Nanobody variants against a Flammeovirgaceae ATP-dependent zinc protease

The target was an ATP-dependent zinc protease from Flammeovirgaceae, possibly a single domain of it: MKKVTRKAEKVLIGSTDHVDIPQLHLQDIACKIDTGAETSAIHCHKVKLIEREGQELICFELLDPEHRQYNGKVFTTSNFKERKVKNTSGSAEYRYVITAEVVIFGKAYTTEFTLADRERMKFPILLGKRLLKKNFLVDVSKDNLSFKQKNNHDSEK

The starting nanobody, numbered sequentially along the chain as the target is, was: QVQLQESGGGLVQAGGSLRLSCATSTHISSLYLMAWFRQAPGKEREFVAVLWLKKGVTDYANSVKNRFTISRDNAKNTVYLQMNSLKPEDTAVYYCAASKNDFYVLDDEDSWNWGQGTQVTVSS

Co-folded model of the target and the binder:
């Protein structure tokens, strides 16, 4: 079945992949294609809100210290949102949301990522429906389609 | 690649003022961050000030708060560092830095495009 010739066709993506987020110095980071989640998420460590001269900033480290790509770099930004959510116990908690570009099949997608501090995550990146619904068709029988394309392109010389 | 040119350094008495300028080779609307760092002899380069260009948000090192102000002139593609109440401890080479990234890592020199630096000397 050919899908290449139709305007605005979605790209086929699997259930898991490895992607880049260059603004956060992440290359070939494992991700889950999470059709059950509205927004994307990044595993973080030591997320802090700080205030400097009446301006709010957030600082955070990416990933869990036990992750092989953890490097202890502290990222600081003023470009974030605060979003109030309820947990399974009914208590309210705040989560911070950043916007960054994720590179998939060689194309950059600007999307929001919730900073997931305090959780054990099987995948450090979850890609949610806000990114997926306009851009991708998900084939749960496939994995690493973007990563395989990147590696094949790099080796074709 | 963003090219940066600092100017405005020089010799000044303690308590005096200087304004540093940093001209960019590209329109500053295409950048996310502009910053100033400084390096005294025998020391590592240290953060001074940063400006998030889209929102106008600023941040400063504690040692310069309330004395230094980072600002911009979009029409001139220029960022400034106004330095007031200067102290001998402020003596350093001052570097302009730019990024096309909303996020900064203070100790990661590879995240920034750097200028060549301008010397500021504060005498007692």
């Amino acid at each position: 079945m050919k899908k290449v010739t139709r305007k605005a066709e979605k790209v086929l993506i699997g259930s898991t992949d490895h992607v880049d987020i260059p603004q956060l110095h992440l290359q070939d980071i494992a991700c889950k294609i999470d059709t059950g989640a509205e927004t994307s998420a990044i595993h973080c460590h030591k997320v802090k809100l700080i205030e400097r001269e009446g301006q709010e900033l957030i600082c955070f480290e990416l990933l869990d210290p036990e992750h092989r790509q953890y490097n202890g770099k502290v990222f600081t930004t003023s470009n974030f949102k605060e979003r109030k959510v309820k947990n399974t116990s009914g208590s309210a908690e705040y989560r911070y949301v950043i916007t960054a570009e994720v590179v998939i099949f060689g194309k950059a997608y600007t999307t929001e990522f919730t900073l997931a501090d305090r959780e054990r995550m099987k995948f450090p990146i979850l890609l949610g429906k806000r990114l997926l619904k306009k851009n991708f068709l998900v084939d749960v029988s496939k994995d690493n389609l973007s990563f395989k394309q990147k590696n094949n392109h790099d080796s074709e010389k | 690649q963003v090219q940066l040119q600092e100017s405005g350094g020089g010799l000044v008495q303690a308590g005096g003022s200087l304004r540093l300028s940093c001209a960019t080779s590209t329109h500053i609307s295409s950048l996310y961050l502009m910053a100033w760092f400084r390096q005294a002899p025998g020391k590592e380069r240290e953060f001074v000030a940063v400006l998030w260009l889209k929102k106008g948000v600023t941040d400063y090192a504690n040692s310069v708060k309330n004395r230094f102000t980072i600002s911009r002139d979009n029409a001139k593609n220029t960022v400034y560092l106004q330095m007031n109440s200067l102290k001998p401890e402020d003596t350093a080479v001052y570097y302009c830095a730019a990024s096309k990234n909303d996020f900064y890592v203070l100790d990661d020199e590879d995240s920034w495009n750097w200028g060549q630096g301008t010397q500021v000397t504060v005498s007692s």

All structures and binding outcomes here were predicted by computer modeling, and none was measured.

Predicted affinity for the target improved after D102P. In the binder's CDR3, Asp102 had made a backbone hydrogen bond to target Thr77 and another hydrogen bond to target Asn79. Proline kept the first and replaced the second with packing against Asn79, while the binder's neighboring Phe103 extended its reach to target Ala100. Proline restricts backbone rotation, so it may have held the loop in a shape suited to the target. This variant became the parent.

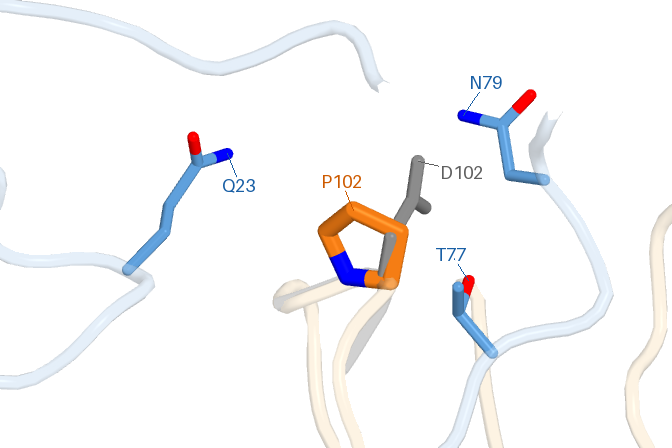
D102P is shown with target Gln23, Thr77 and Asn79, with the old side chain in gray, the new one in orange and the target's residues in blue. These views use one predicted model apiece and draw its polar contacts as dashes; some don't hold up in repeat predictions, and the text doesn't count them.

Per the model, Y32F/S111M probably did not alter affinity. In CDR1, Tyr32 had only grazed target Asn79, and phenylalanine settled against it. In CDR3, Ser111 had been marginally close to target His25, and methionine made no lasting contact. Elsewhere, the binder's Val105 gained packing on target His25, and its Asp108 lost a salt bridge to target Lys73. These peripheral changes may have been small or may have canceled out. The parent was retained.

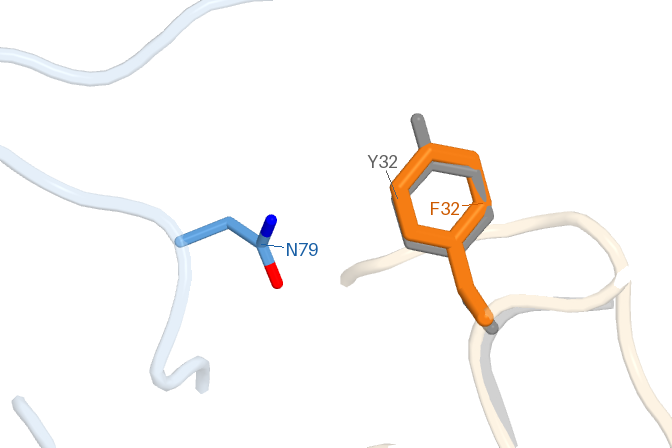
Y32F is shown beside target Asn79.

F103L/D108Y gave a binder predicted to be far looser than the parent. The CDR3 residue Phe103 had occupied a largely hydrophobic patch formed by target Gln23, Leu24, Phe60, Thr77, Ile98 and Ala100. The smaller leucine picked up target Phe75 but no longer reached Gln23, Ile98 or Ala100. Further along the loop, Tyr108 lay against target His25 and Lys73 without the hydrogen bond and salt bridge that aspartate had made to them. Poorer filling of the patch and loss of polar pairing were both plausible causes, and neither edit was kept.

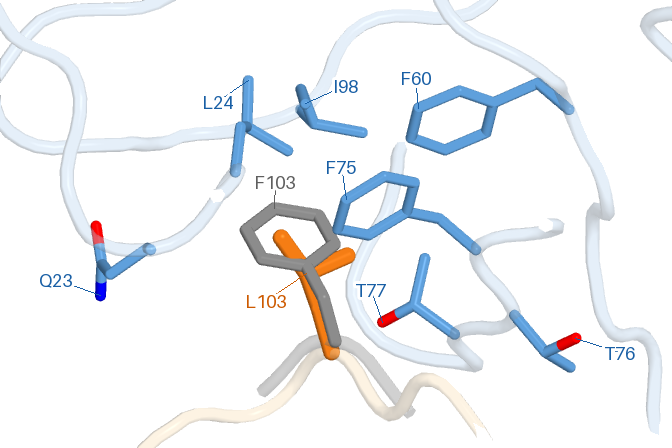
F103L is shown among target Gln23, Leu24, Phe60, Phe75, Thr76, Thr77 and Ile98.

Following N101Y, the modeled complex was less stable. The CDR3 residue Asn101 had rested against target Gln23 and hydrogen-bonded to its backbone. Tyrosine kept the packing and extended it to target Pro22, but lost the hydrogen bond, and some CDR2 contacts also shifted. The added surface apparently did not make up for a short amide placed to meet the target's main chain. The parent kept Asn101.

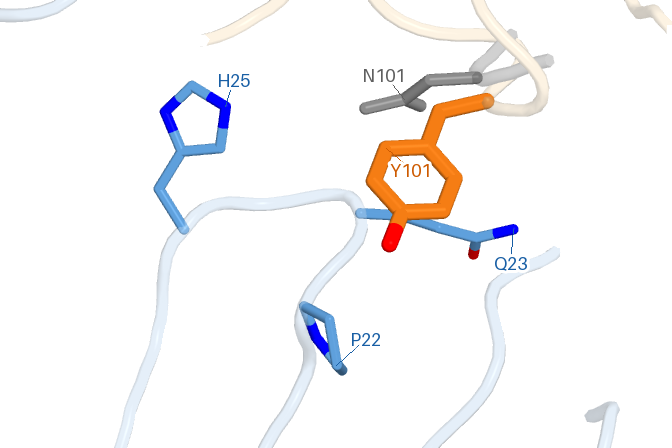
N101Y is shown with target Pro22, Gln23 and His25.

Y104F seemed to enhance predicted affinity. Both residues at this CDR3 position packed against target Thr76 and formed a backbone-to-backbone hydrogen bond with that strand residue. The tyrosine hydroxyl had no evident partner on the target, so removing it may have reduced the cost of shielding the ring from water, although the direct contacts did not explain the gain. The improvement came despite the loss of the salt bridge between the binder's Asp108 and target Lys73. The new parent carried D102P/Y104F.

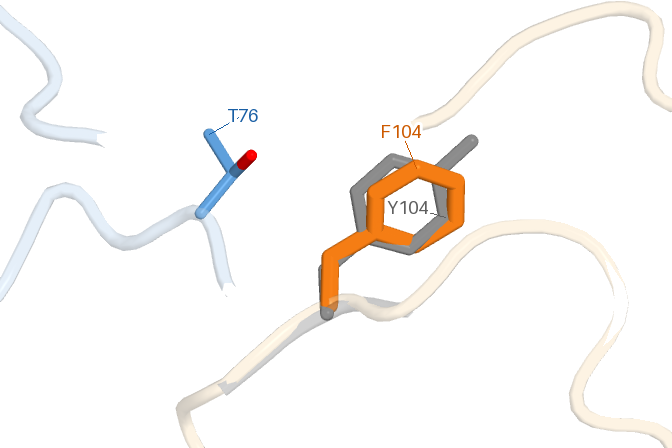
Y104F is shown against target Thr76.

Predicted affinity was greatly reduced after N101L. Leucine is close to asparagine in size and still touched target Gln23, but its side chain could not hydrogen-bond to that residue's backbone. Tyrosine had lost the same bond, so the two results suggested that this position needed a well-placed polar group more than it needed packing. The edit was dropped.

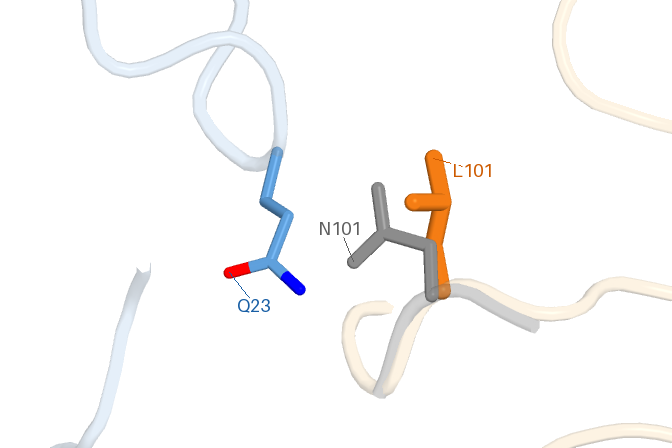
N101L is shown beside target Gln23.

According to the model, W52F/E109Y probably boosted affinity. In CDR2, phenylalanine covered the same target residues as Trp52 had, namely Leu57, Thr76, Thr77 and Ser78, and the binder's nearby Lys55 regained packing on Ser78. The binder's Tyr32 and Pro102 drew away from target Asn79. In CDR3, neither Glu109 nor Tyr109 had a persistent target contact. The smaller ring may have seated more easily, or the change at 109 may have acted indirectly, and the pair could not be separated. Both edits entered the parent.

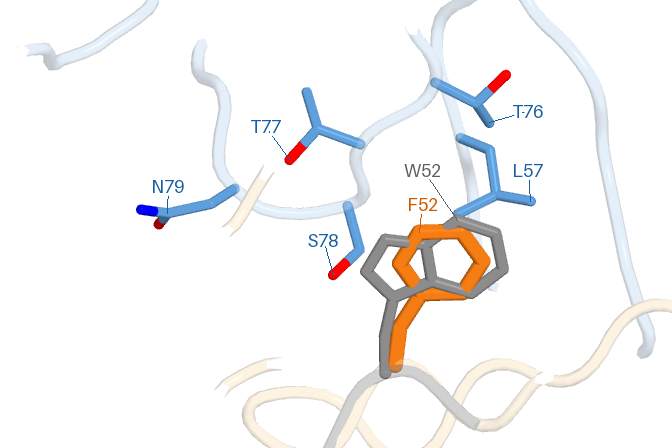
W52F is shown with target Leu57, Thr76, Thr77, Ser78 and Asn79.

I28L gave a binder predicted to be on par with the parent. This CDR1 position made no sustained contact with the target as either isoleucine or leucine, and exchanging similar hydrophobic side chains away from the interface would be expected to matter little. The parent stayed as it was.

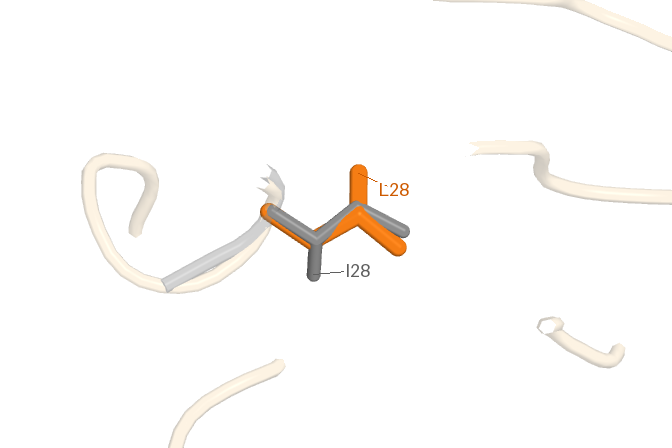
I28L is shown with no target residue close enough to be drawn.

Following F104S/V105T, the modeled complex was much less stable. Ser104 preserved the backbone hydrogen bond to target Thr76 but lost the packing the ring had supplied. Next to it in CDR3, Val105 had lain against target Lys73 and Phe75, whereas threonine touched His25 and Phe75. Both edits replaced nonpolar surface with a hydroxyl along the target strand, which probably weakened the hydrophobic contact there. The salt bridge from the binder's Asp108 to target Lys73 returned without rescuing the variant, and both edits were discarded.

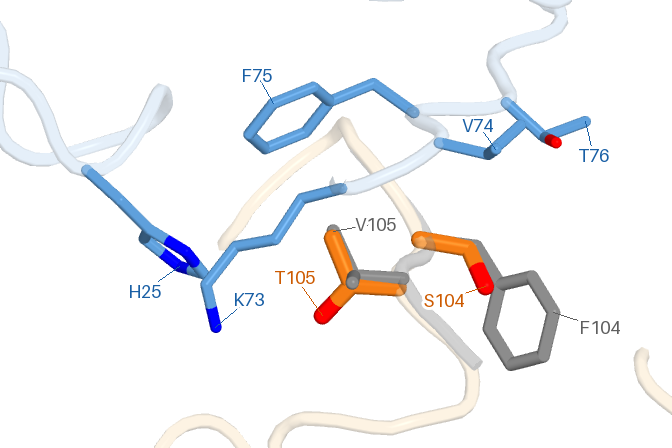
F104S/V105T is shown along target His25, Lys73, Val74, Phe75 and Thr76.

F52Y/K55N seemed to diminish predicted affinity. The binder's Tyr52 met the same target residues as phenylalanine had. Also in CDR2, Lys55 had packed against target Ser78 and hydrogen-bonded to its backbone, while the shorter asparagine made a hydrogen bond to Ser78 without the packing. Lysine's reach may have mattered, or the added hydroxyl at 52 may have been poorly accommodated. The parent was unchanged.

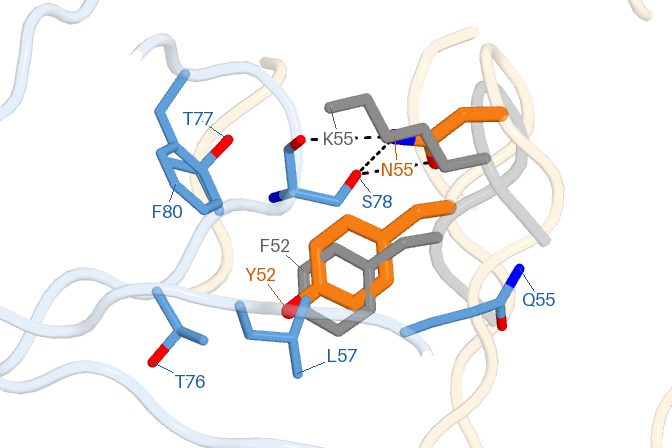
F52Y/K55N is shown with target Gln55, Leu57, Thr76, Thr77, Ser78 and Phe80.

Predicted affinity was essentially unchanged after S30N/Y109K. Neither position 30 in CDR1 nor position 109 in CDR3 engaged the target consistently, before or after. This suggested that tyrosine was not specifically required at 109, though it left open whether removing the original glutamate had helped. Neither edit was carried forward.

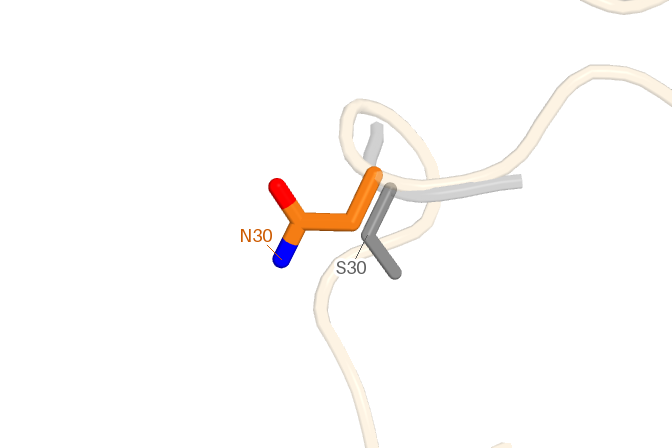
S30N is shown with no target residue near enough to appear.

Per the model, P102Y probably lowered affinity. Tyrosine kept the backbone hydrogen bond to target Thr77 and added packing on target Gln23, so no lost contact accounted for the decline. Proline had now outperformed both aspartate and tyrosine while all of them made that bond, which supported the inference that it helped by shaping the loop. Pro102 remained in the parent.

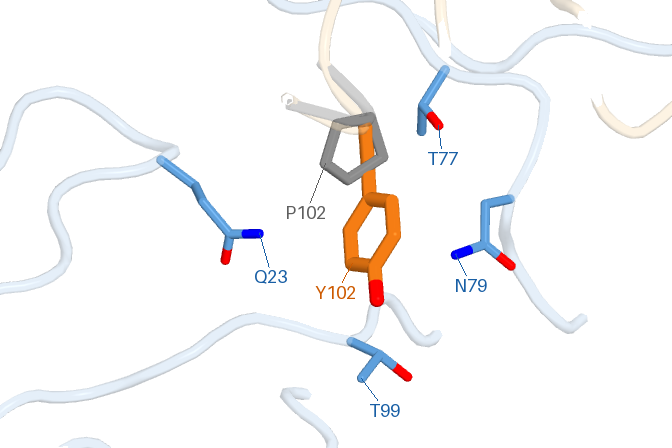
P102Y is shown with target Gln23, Thr77, Asn79 and Thr99.

F103I/F104I gave a binder predicted to be looser than the parent. Ile103 touched target Leu24, Phe75, Thr77 and Ile98, but gave up Gln23, Phe60 and Ala100. Ile104 held the backbone bond to target Thr76 without packing against it. The binder's Asp108 also traded its contacts with target His25 for the salt bridge to Lys73. Hydrophobicity alone appeared insufficient, with the branched side chains covering less of the target than the flat rings had. The variant was set aside.

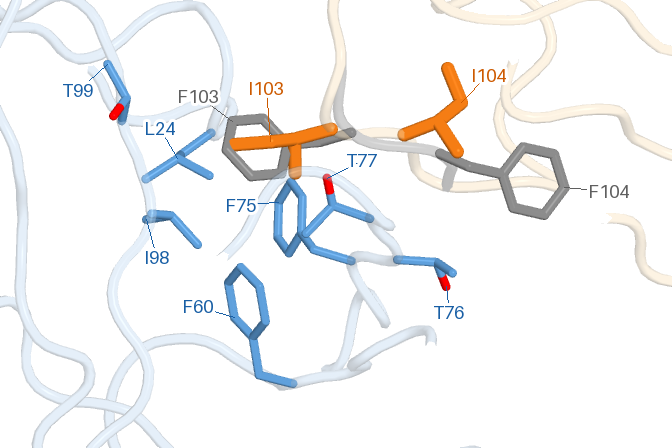
F103I/F104I is shown among target Leu24, Phe60, Phe75, Thr76, Thr77, Ile98 and Thr99.

Following D59P/F104I, the modeled complex was far less stable. Asp59, on the binder's CDR2 side, had packed against target Arg52 and formed a salt bridge with it. Proline lost both and touched target Leu57 instead. Ile104 again kept only its backbone bond to target Thr76, and the binder's Phe52 also lost contact with that threonine. The missing charge pair was a plausible contributor, as was proline's constraint on the backbone, but D59P was never tested alone. The parent was retained.

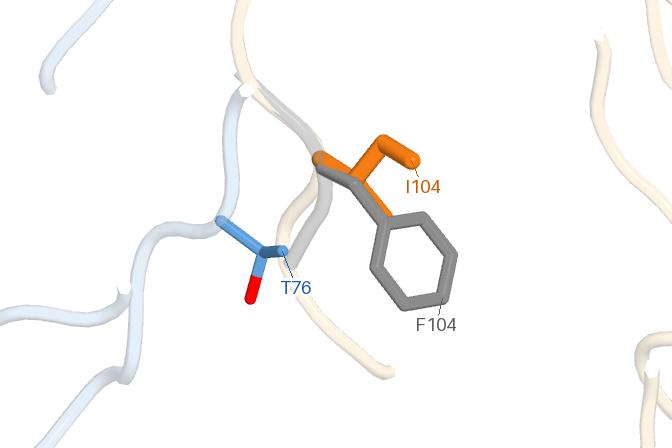
F104I is shown beside target Thr76.

N101K/F104V seemed to diminish predicted affinity sharply. Lys101 lost both the hydrogen bond and the packing with target Gln23, and only brushed target His25. Val104 kept the backbone bond and packing with target Thr76, though with a smaller side chain. The binder's Asp108 again left target His25 for Lys73. The result agreed with the earlier losses on replacing Asn101, but valine may have shared the blame. Neither edit was kept.

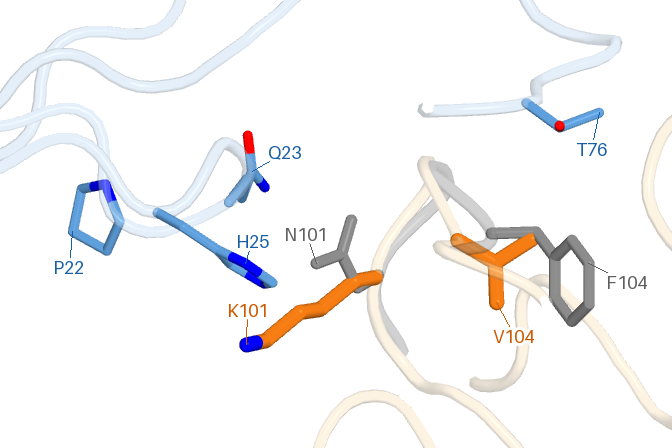
N101K/F104V is shown with target Pro22, Gln23, His25 and Thr76.

The best design carried W52F/D102P/Y104F/E109Y. It was predicted to bind far better than the starting nanobody, with a confidently modeled interface, and its sequence was: QVQLQESGGGLVQAGGSLRLSCATSTHISSLYLMAWFRQAPGKEREFVAVLFLKKGVTDYANSVKNRFTISRDNAKNTVYLQMNSLKPEDTAVYYCAASKNPFFVLDDYDSWNWGQGTQVTVSS

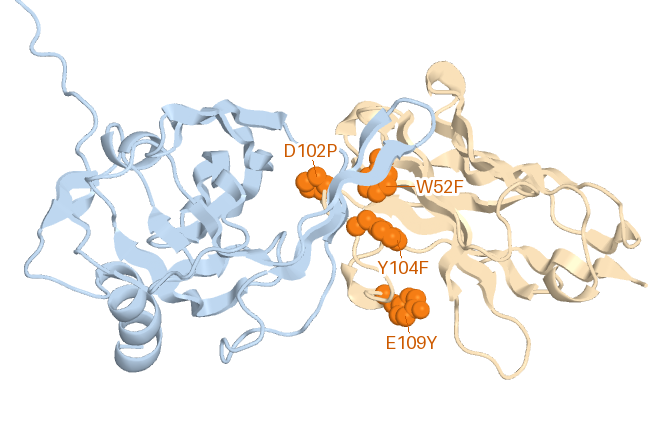
The final complex is shown with the target in pale blue, the binder in pale orange and the side chains that differ from the start as orange spheres.

Overall, the predictions favored a CDR3 that lay along the target strand at Thr76 and Thr77, held by backbone hydrogen bonds from binder positions 104 and 102. The clearest preferences, each supported by single edits, were asparagine at 101 to bond with the backbone of target Gln23, proline at 102, and phenylalanine over tyrosine at 104. Paired edits also pointed to phenylalanine at 103, filling the target patch around Leu24, Phe60, Ile98 and Ala100, with nonpolar Val105 against target Phe75 and Asp108 hydrogen-bonded to target His25.

In CDR2, again on the evidence of paired edits, the predictions favored phenylalanine at 52 over target Leu57 and Thr76 to Ser78, a long Lys55 reaching target Ser78, and an acidic residue at 59 opposite target Arg52. They disfavored replacing Asn101, and variants with smaller aliphatic or polar side chains at 103 or 104 all fared worse. The salt bridge to target Lys73 did not track with better predicted binding, and the edits at binder positions 28, 30, 32 and 111 offered no apparent gain.